# Side-chain replacements in a nanobody against a PAAR domain-containing protein

The target is a PAAR domain-containing protein, possibly a single domain of it: MIHTDEPIMARLGDITDHGGKIVEATPDLTDEGISIALDGHLVACPRCGGKYPIIASGRRRHNGKRIAYIGDITTCGATLVRA

The starting binder is a 126-residue nanobody: QVQLQESGGGLVQAGGSLRLSCAASGSLSDIRHMGWYRQAPGKEREFVAGILSSGSTYYADSVKGRFTISRDNAKNTVYLQMNSLKPEDTAVYYCAVVKLRSGGSDSPYLGKDIYWGQGTQVTVSS

This is the structural model for those sequences.
Amino acid sequence: MIHTDEPIMARLGDITDHGGKIVEATPDLTDEGISIALDGHLVACPRCGGKYPIIASGRRRHNGKRIAYIGDITTCGATLVRA
Amino acid sequence: QVQLQESGGGLVQAGGSLRLSCAASGSLSDIRHMGWYRQAPGKEREFVAGILSSGSTYYADSVKGRFTISRDNAKNTVYLQMNSLKPEDTAVYYCAVVKLRSGGSDSPYLGKDIYWGQGTQVTVSS
Repeated sequence: MIHTDEPIMARLGDITDHGGKIVEATPDLTDEGISIALDGHLVACPRCGGKYPIIASGRRRHNGKRIAYIGDITTCGATLVRA
Repeated sequence: QVQLQESGGGLVQAGGSLRLSCAASGSLSDIRHMGWYRQAPGKEREFVAGILSSGSTYYADSVKGRFTISRDNAKNTVYLQMNSLKPEDTAVYYCAVVKLRSGGSDSPYLGKDIYWGQGTQVTVSS
């Protein structure tokens, strides 16, 4: 379980506790050169079969969409964790 | 703070149809997602279908083209229309709601709460 005390933005290629991976992120916002994931961006999930949007919790919005953080979930119930 | 009541389950022959309902009550502001999950005996709970607050819908690959999720905002109810049912669809079906907590923290992100119904049995005989 990750209920992190430090805010870590989710990025392209970060993984989930279902063994999935974030496969969609915005190219115009990066963290250490890696694109940041936003609300509705897709996570490929091998356990659930298919791709599922992130339910992002960020207070800050980029292009009208909340920024996703480690600890956020996807609609299939996976939790974003650090790669 | 959110109560979920599923209904509409039952016994049906393969190829048949059922419509599940999930009525939400209680503190319903800030709901971001409502969805259906299922759990068959000896298996882990798996995602079936969901609807975001925007109205966008999404489905597990195993049910695409057969199941349709919809929402009646006036009744705070989501529905799952299940067509062309197969024995593999036999499971307890659970409704779930994801809320983001509103209100004031200095944290850059909102808290989240997940609420579950008690489930409704769907049995598909061959």

Numbering is sequential along each chain and follows no antibody scheme. The site combines a largely hydrophobic patch (target Y52, P53, I55, I73 and T75) with loops carrying D39, S57, R59, R60 and Y69. The nanobody's CDR1, CDR2 and framework meet the patch, while its long CDR3 runs along target residues 57 to 59.

All structures and all effects of replacements are computed predictions, not measurements. Each round modifies the best design so far, called the reference, and is judged against it.

## Round 1: G104P

Binder G104, in CDR3, only grazes target R59. With proline here, predicted affinity is essentially unchanged, and the starting design remains the reference. P104 gains a backbone hydrogen bond to target R59, but neither this nor a stiffer loop appears to help.

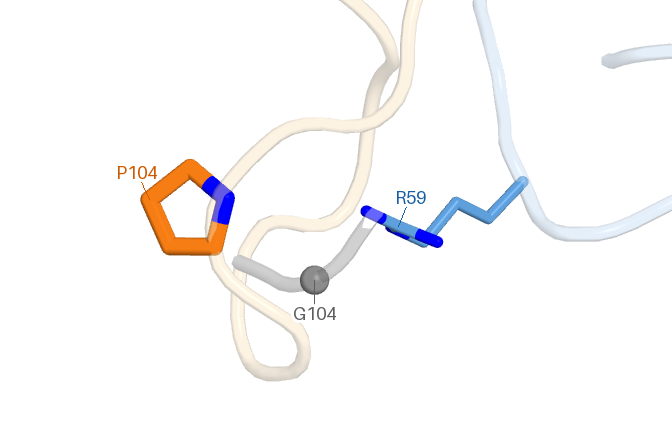
G104P beside target R59, with the old side chain in gray, the new one in orange and target residues in blue. Dashes in these pictures mark polar contacts in a single prediction; the text goes by what most predictions agree on, which may be fewer bonds.

## Round 2: P108D

Binder P108 rests against target P7 and Y69 and shares a main-chain hydrogen bond with target R59. The aspartate variant ranks about level and is not kept. D108 preserves all these contacts, suggesting that they do not need the proline ring.

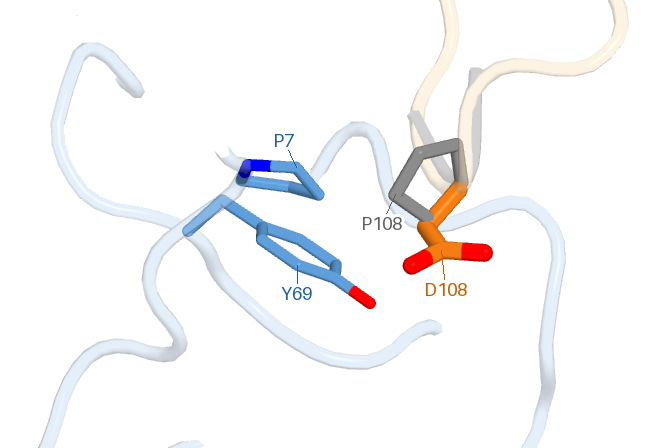
P108D with target P7 and Y69.

## Round 3: Y58K/Y109F/L110M

Binder Y58 touches target P53, and binder Y109 lies against target P7, S57 and Y69. Binder L110 bonds to the backbone of target S57 and leans on target R59. By the model, this variant is far less likely to bind. No reliable complex emerges, so the loss cannot be traced to any one replacement.

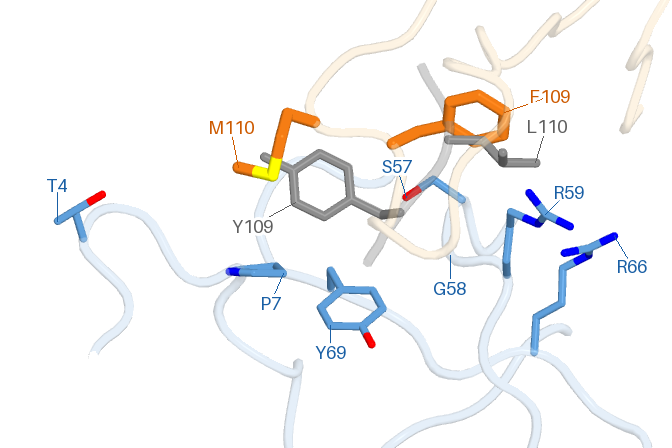
Y109F and L110M near target P7, S57, R59 and Y69.

## Round 4: L110F

Binder L110, beside target S57 and R59, now changes alone. The variant is expected to bind about as well as the reference, which stands. F110 retains the backbone bond and also reaches target R66, while binder K112 loses contact with target I73. The gain and loss may cancel.

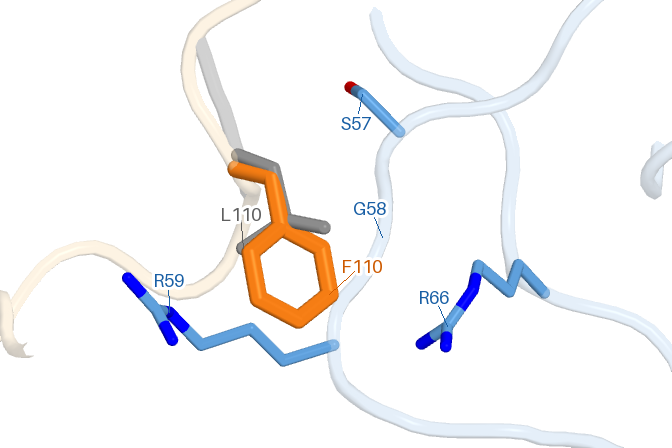
L110F with target S57, R59 and R66.

## Round 5: S105Y/Y109L/L110I

Binder S105 brushes target R59, while binder Y109 and L110 hold CDR3 against target P7, S57, R59 and Y69. Predicted affinity decreases. Y105 finds no stable partner, and L109 and I110 only skim target S57. Losing both the aromatic packing and the backbone bond probably loosens the loop.

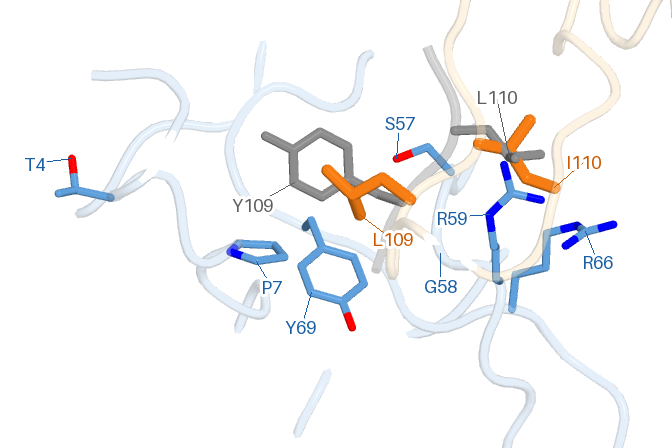
Y109L and L110I near target P7, S57, R59 and Y69.

## Round 6: L110W

Tryptophan takes the place of binder L110 against target S57 and R59. The result ranks lower. W110 makes the same contacts as F110 did, including target R66, so contacts alone do not explain the difference. The larger ring may fit less comfortably.

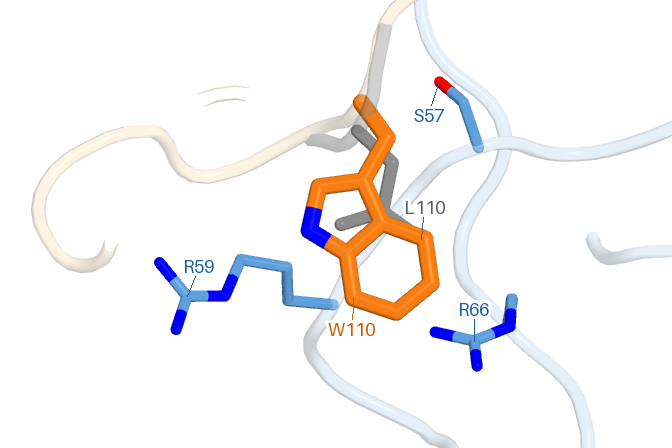
W110 in place of L110, with target S57, R59 and R66.

## Round 7: V98D/S105R/S107R

Binder V98 sits against target I55 and I73. Binder S105 lies at the edge of target R59, to which binder S107 makes a backbone hydrogen bond. This variant is expected to be a much weaker binder, and the model cannot place it with confidence. An acid against two isoleucines and added positive charge near an arginine are both plausible causes.

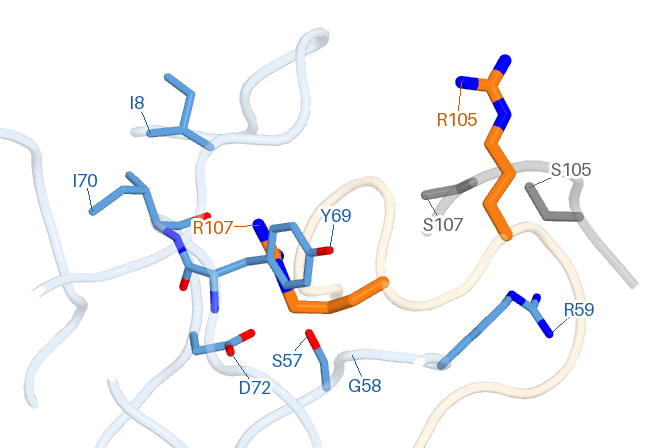
S105R and S107R near target R59 and Y69, with the variant overlaid on the reference pose.

## Round 8: L52F/Y59W/Y109S

In CDR2, binder L52 touches target P53 and binder Y59 grazes target Y52. Binder Y109 covers target P7, S57 and Y69. Predicted affinity decreases sharply, leaving no dependable pose. Serine could hardly fill the tyrosine's space, although the larger CDR2 side chains may also interfere.

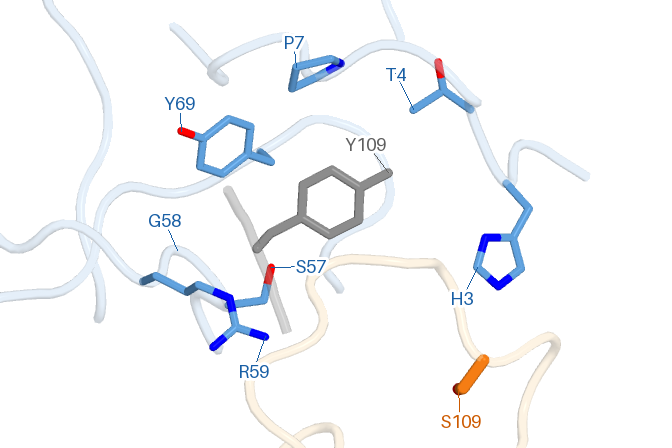
Y109S near target P7, S57 and Y69, with the variant overlaid on the reference pose.

## Round 9: G103H/S105Y/Y109T

Binder G103 makes a backbone hydrogen bond to target R59, which binder S105 brushes, and binder Y109 lies on target P7, S57 and Y69. The variant ranks far lower. The nanobody shifts, all three new residues make only glancing contact, and binder positions 103, 107 and 108 lose their bonds to target R59. This points to a shared cause with earlier losses, the removal of binder Y109, though that change is never tested alone.

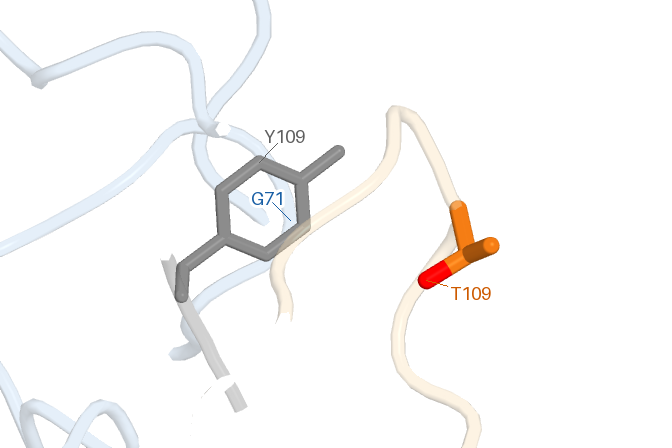
Y109T near target G71, with the reference overlaid on the variant's pose.

## Round 10: R32L/H33N/L100V

Binder R32 forms a salt bridge with target D39 and touches target I55, but lies near the like charge of target R66. Binder H33 covers target I55 and T75, and binder L100 meets target S57. The model finds the variant less likely to bind. In a shifted pose, L32 contacts target I55, S57 and R66, but N33 loses target T75 and V100 hardly reaches target S57. The shorter side chains at 33 and 100 may leave the interface underfilled.

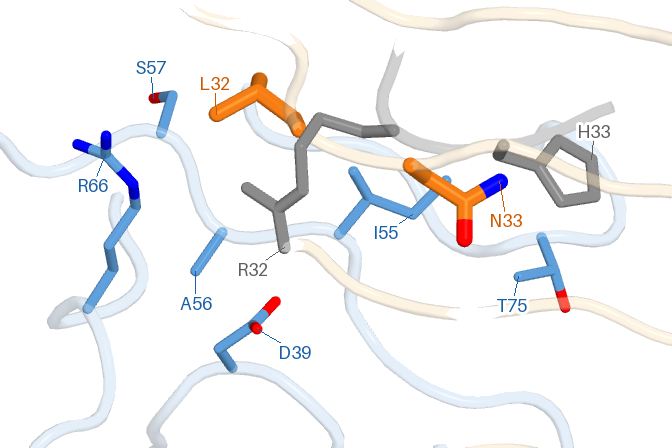
R32L and H33N with target D39, I55, R66 and T75.

## Round 11: H33Y/S105Y/K112F

Binder H33 lies over target I55 and T75, and binder S105 skims target R59. Binder K112 touches target I73 and hydrogen-bonds to the backbone of target G71. Predicted affinity increases, and this variant becomes the reference.

Y33 keeps the histidine's partners and Y105 remains peripheral, while F112 spreads across target I55, A56, S57, D72 and I73. A nonpolar side chain between the two isoleucines is a likely benefit, but the three replacements cannot be separated here.

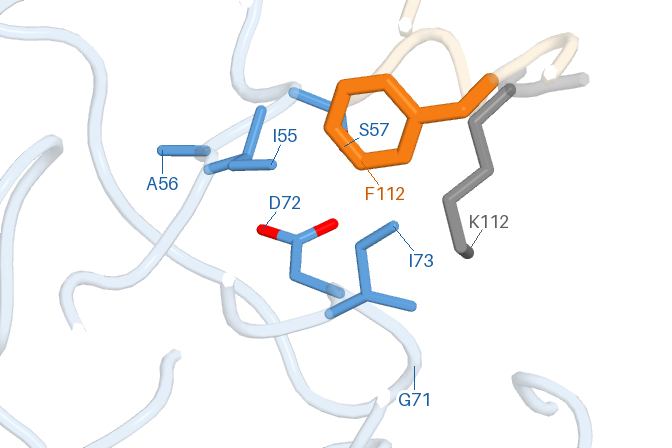
K112F with target I55, A56, S57, G71, D72 and I73.

## Round 12: L52G/G103S/F112N

In the new reference, binder L52 lightly touches target G40, P53 and I55, and binder G103 grazes target R59. Binder F112 covers the surface between target I55 and I73. The variant is expected to be a weaker binder. G52 and S103 have no lasting contacts, and N112 offers only a hydrogen bond to the backbone of target I55, probably a poor exchange for nonpolar packing.

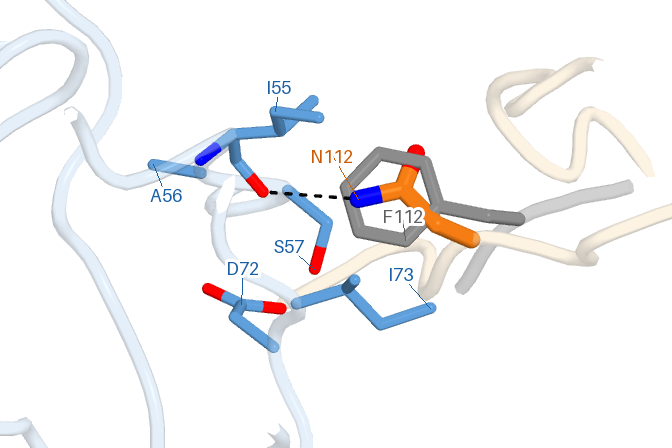
F112N with target I55, A56, S57, D72 and I73.

## Round 13: F112W

Binder F112, spanning target I55 to I73, grows to tryptophan. This ranks lower. W112 adds hydrogen bonds to target D72 and the backbone of target I55, but loses target I73, and binder V98 parts from target I55. The larger ring seems to disturb the packing around it.

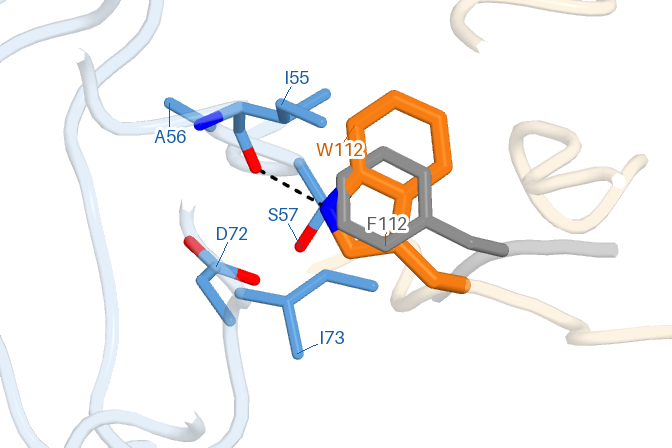
F112W with target I55, A56, S57, D72 and I73.

## Round 14: R32Y

Binder R32 pairs with target D39, close to target R66. With tyrosine, predicted affinity decreases. Y32 hydrogen-bonds to target D39 and touches target I55 and R66, while binder L100 loses target S57. The rigid ring may be awkward in this space.

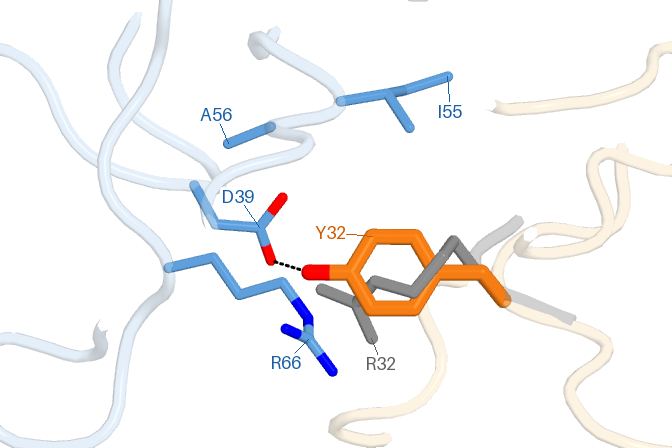
R32Y with target D39, I55, A56 and R66.

## Round 15: F112L

Leucine replaces binder F112 against target I55, A56, S57, D72 and I73. By the model, the variant is more likely to bind, and it becomes the reference. L112 contacts only target I55 and S57, so the gain does not come from touching more residues. The order of leucine, then phenylalanine, then tryptophan suggests that a compact hydrophobic side chain fits best.

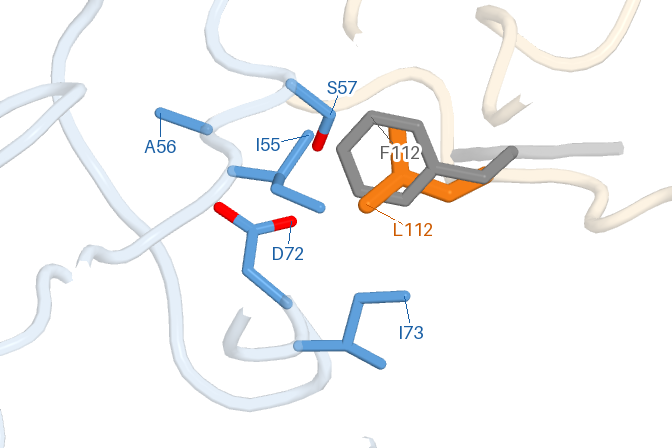
F112L with target I55, A56, S57, D72 and I73.

## Round 16: R32L

Binder R32 now bridges to target D39, bonds to the backbone of target A56 and lies against target R66. Predicted affinity hardly moves, and the reference is retained. L32 rests on target I55 and R66, and binder L112 loses target I55. The salt bridge appears dispensable, perhaps because removing the arginine also relieves repulsion from target R66.

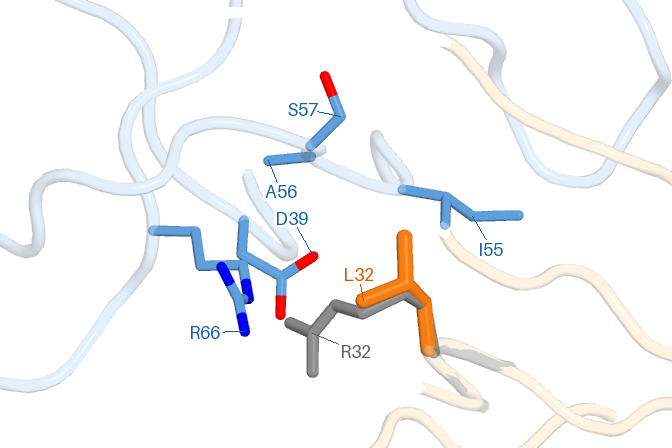
R32L with target D39, I55, A56 and R66.

## Round 17: Y33L/S107G/P108H

Binder Y33 covers target I55 and T75. Binder S107 and P108 make backbone bonds to target R59, and the proline also touches target P7 and Y69. The variant ranks lower. L33 and H108 keep their predecessors' partners, but G107 loses its bond and the pose shifts. A more flexible loop or a missing ring at 33 could be responsible.

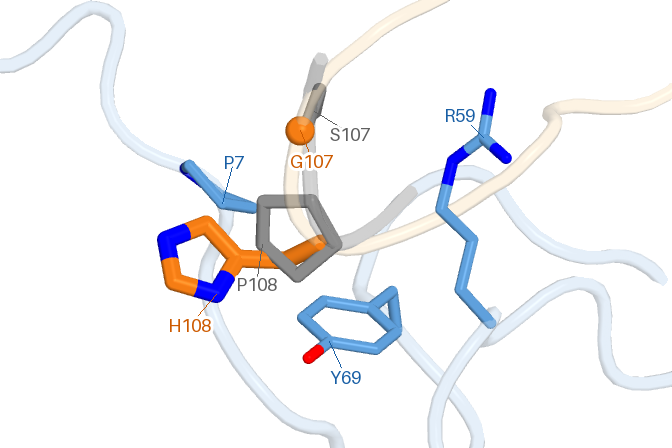
S107G and P108H with target P7, R59 and Y69.

## Round 18: L52I/G111E/I114L

Binder L52 now rests on target I55, binder G111 skims target S57, and binder I114 meets target I73. The model expects a far weaker binder. The nanobody moves, I52 only grazes target T75, and E111 and L114 make no consistent contact. The isoleucine patch may be sensitive to side-chain shape, or the loop may need glycine at 111.

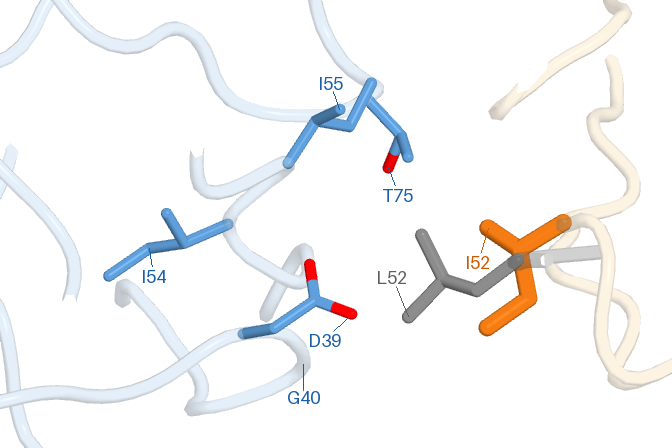
L52I with target D39, G40, I55 and T75.

## Round 19: R32Q/V98S/P108D

Binder R32 contacts target D39, A56 and R66, and binder V98 touches target I55 and I73. Binder P108 lies on target P7 and Y69 and bonds to the backbone of target R59. Predicted affinity increases, and all three replacements are kept.

Q32 hydrogen-bonds to target D39 and A56 and touches target I55, without placing a charge beside target R66. S98 makes little contact. D108 forms a salt bridge with target R60 and hydrogen bonds to target Y69 and the backbone of target R59 and R60. This network may contribute, but P108D alone was neutral in round 2 and formed no such bridge, so its value seems to depend on other replacements.

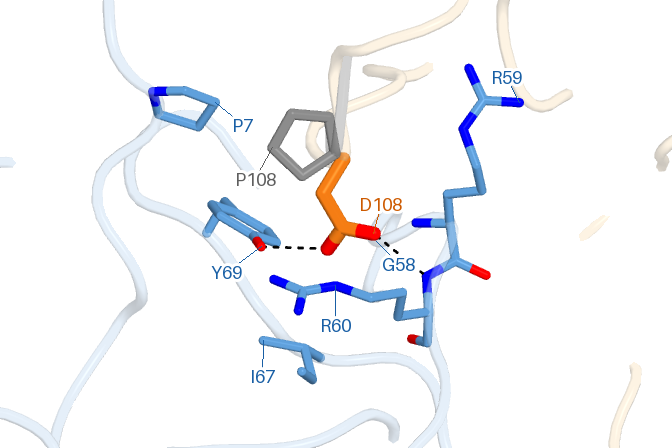
P108D with target P7, R59, R60 and Y69.

## The resulting design

The best design is that of round 19, carrying R32Q/H33Y/V98S/S105Y/P108D/K112L: QVQLQESGGGLVQAGGSLRLSCAASGSLSDIQYMGWYRQAPGKEREFVAGILSSGSTYYADSVKGRFTISRDNAKNTVYLQMNSLKPEDTAVYYCAVSKLRSGGYDSDYLGLDIYWGQGTQVTVSS

It is expected to be a far stronger binder than the starting nanobody, and its interface is predicted with confidence.

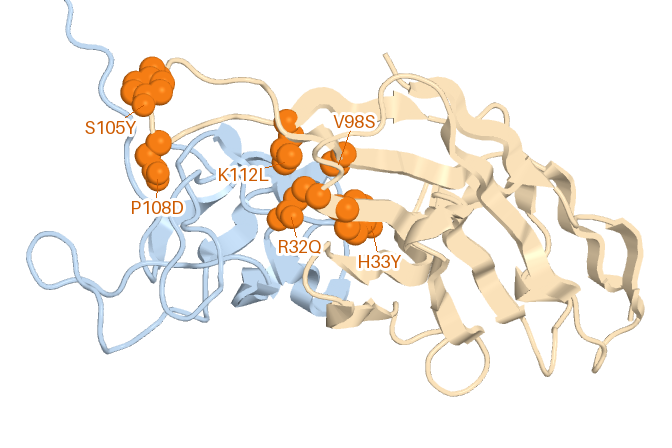
The final complex, with the target in pale blue, the binder in pale orange and replaced side chains as orange spheres.

## What the target wants from a binder

The predictions favor well-fitted nonpolar cover for target I55, I73 and T75, supplied by binder Y33, L52, L112 and I114 and by framework Y37 and F47. The clearest preference is at binder 112, where leucine outranks both aromatics tried alone.

They also favor a CDR3 that makes backbone hydrogen bonds to target S57 and R59, with binder Y109 against target P7 and Y69 and leucine or phenylalanine at binder 110. Neutral glutamine at binder 32 suits the space between target D39 and R66, and aspartate at binder 108 can pair with target R60, though these two improve the prediction only as part of a combination.

The predictions argue against tryptophan at binder 110 or 112 and tyrosine at binder 32. On the less direct evidence of combined replacements, they also discourage replacing binder Y109, adding positive charge near target R59, or putting an acid against the isoleucine patch.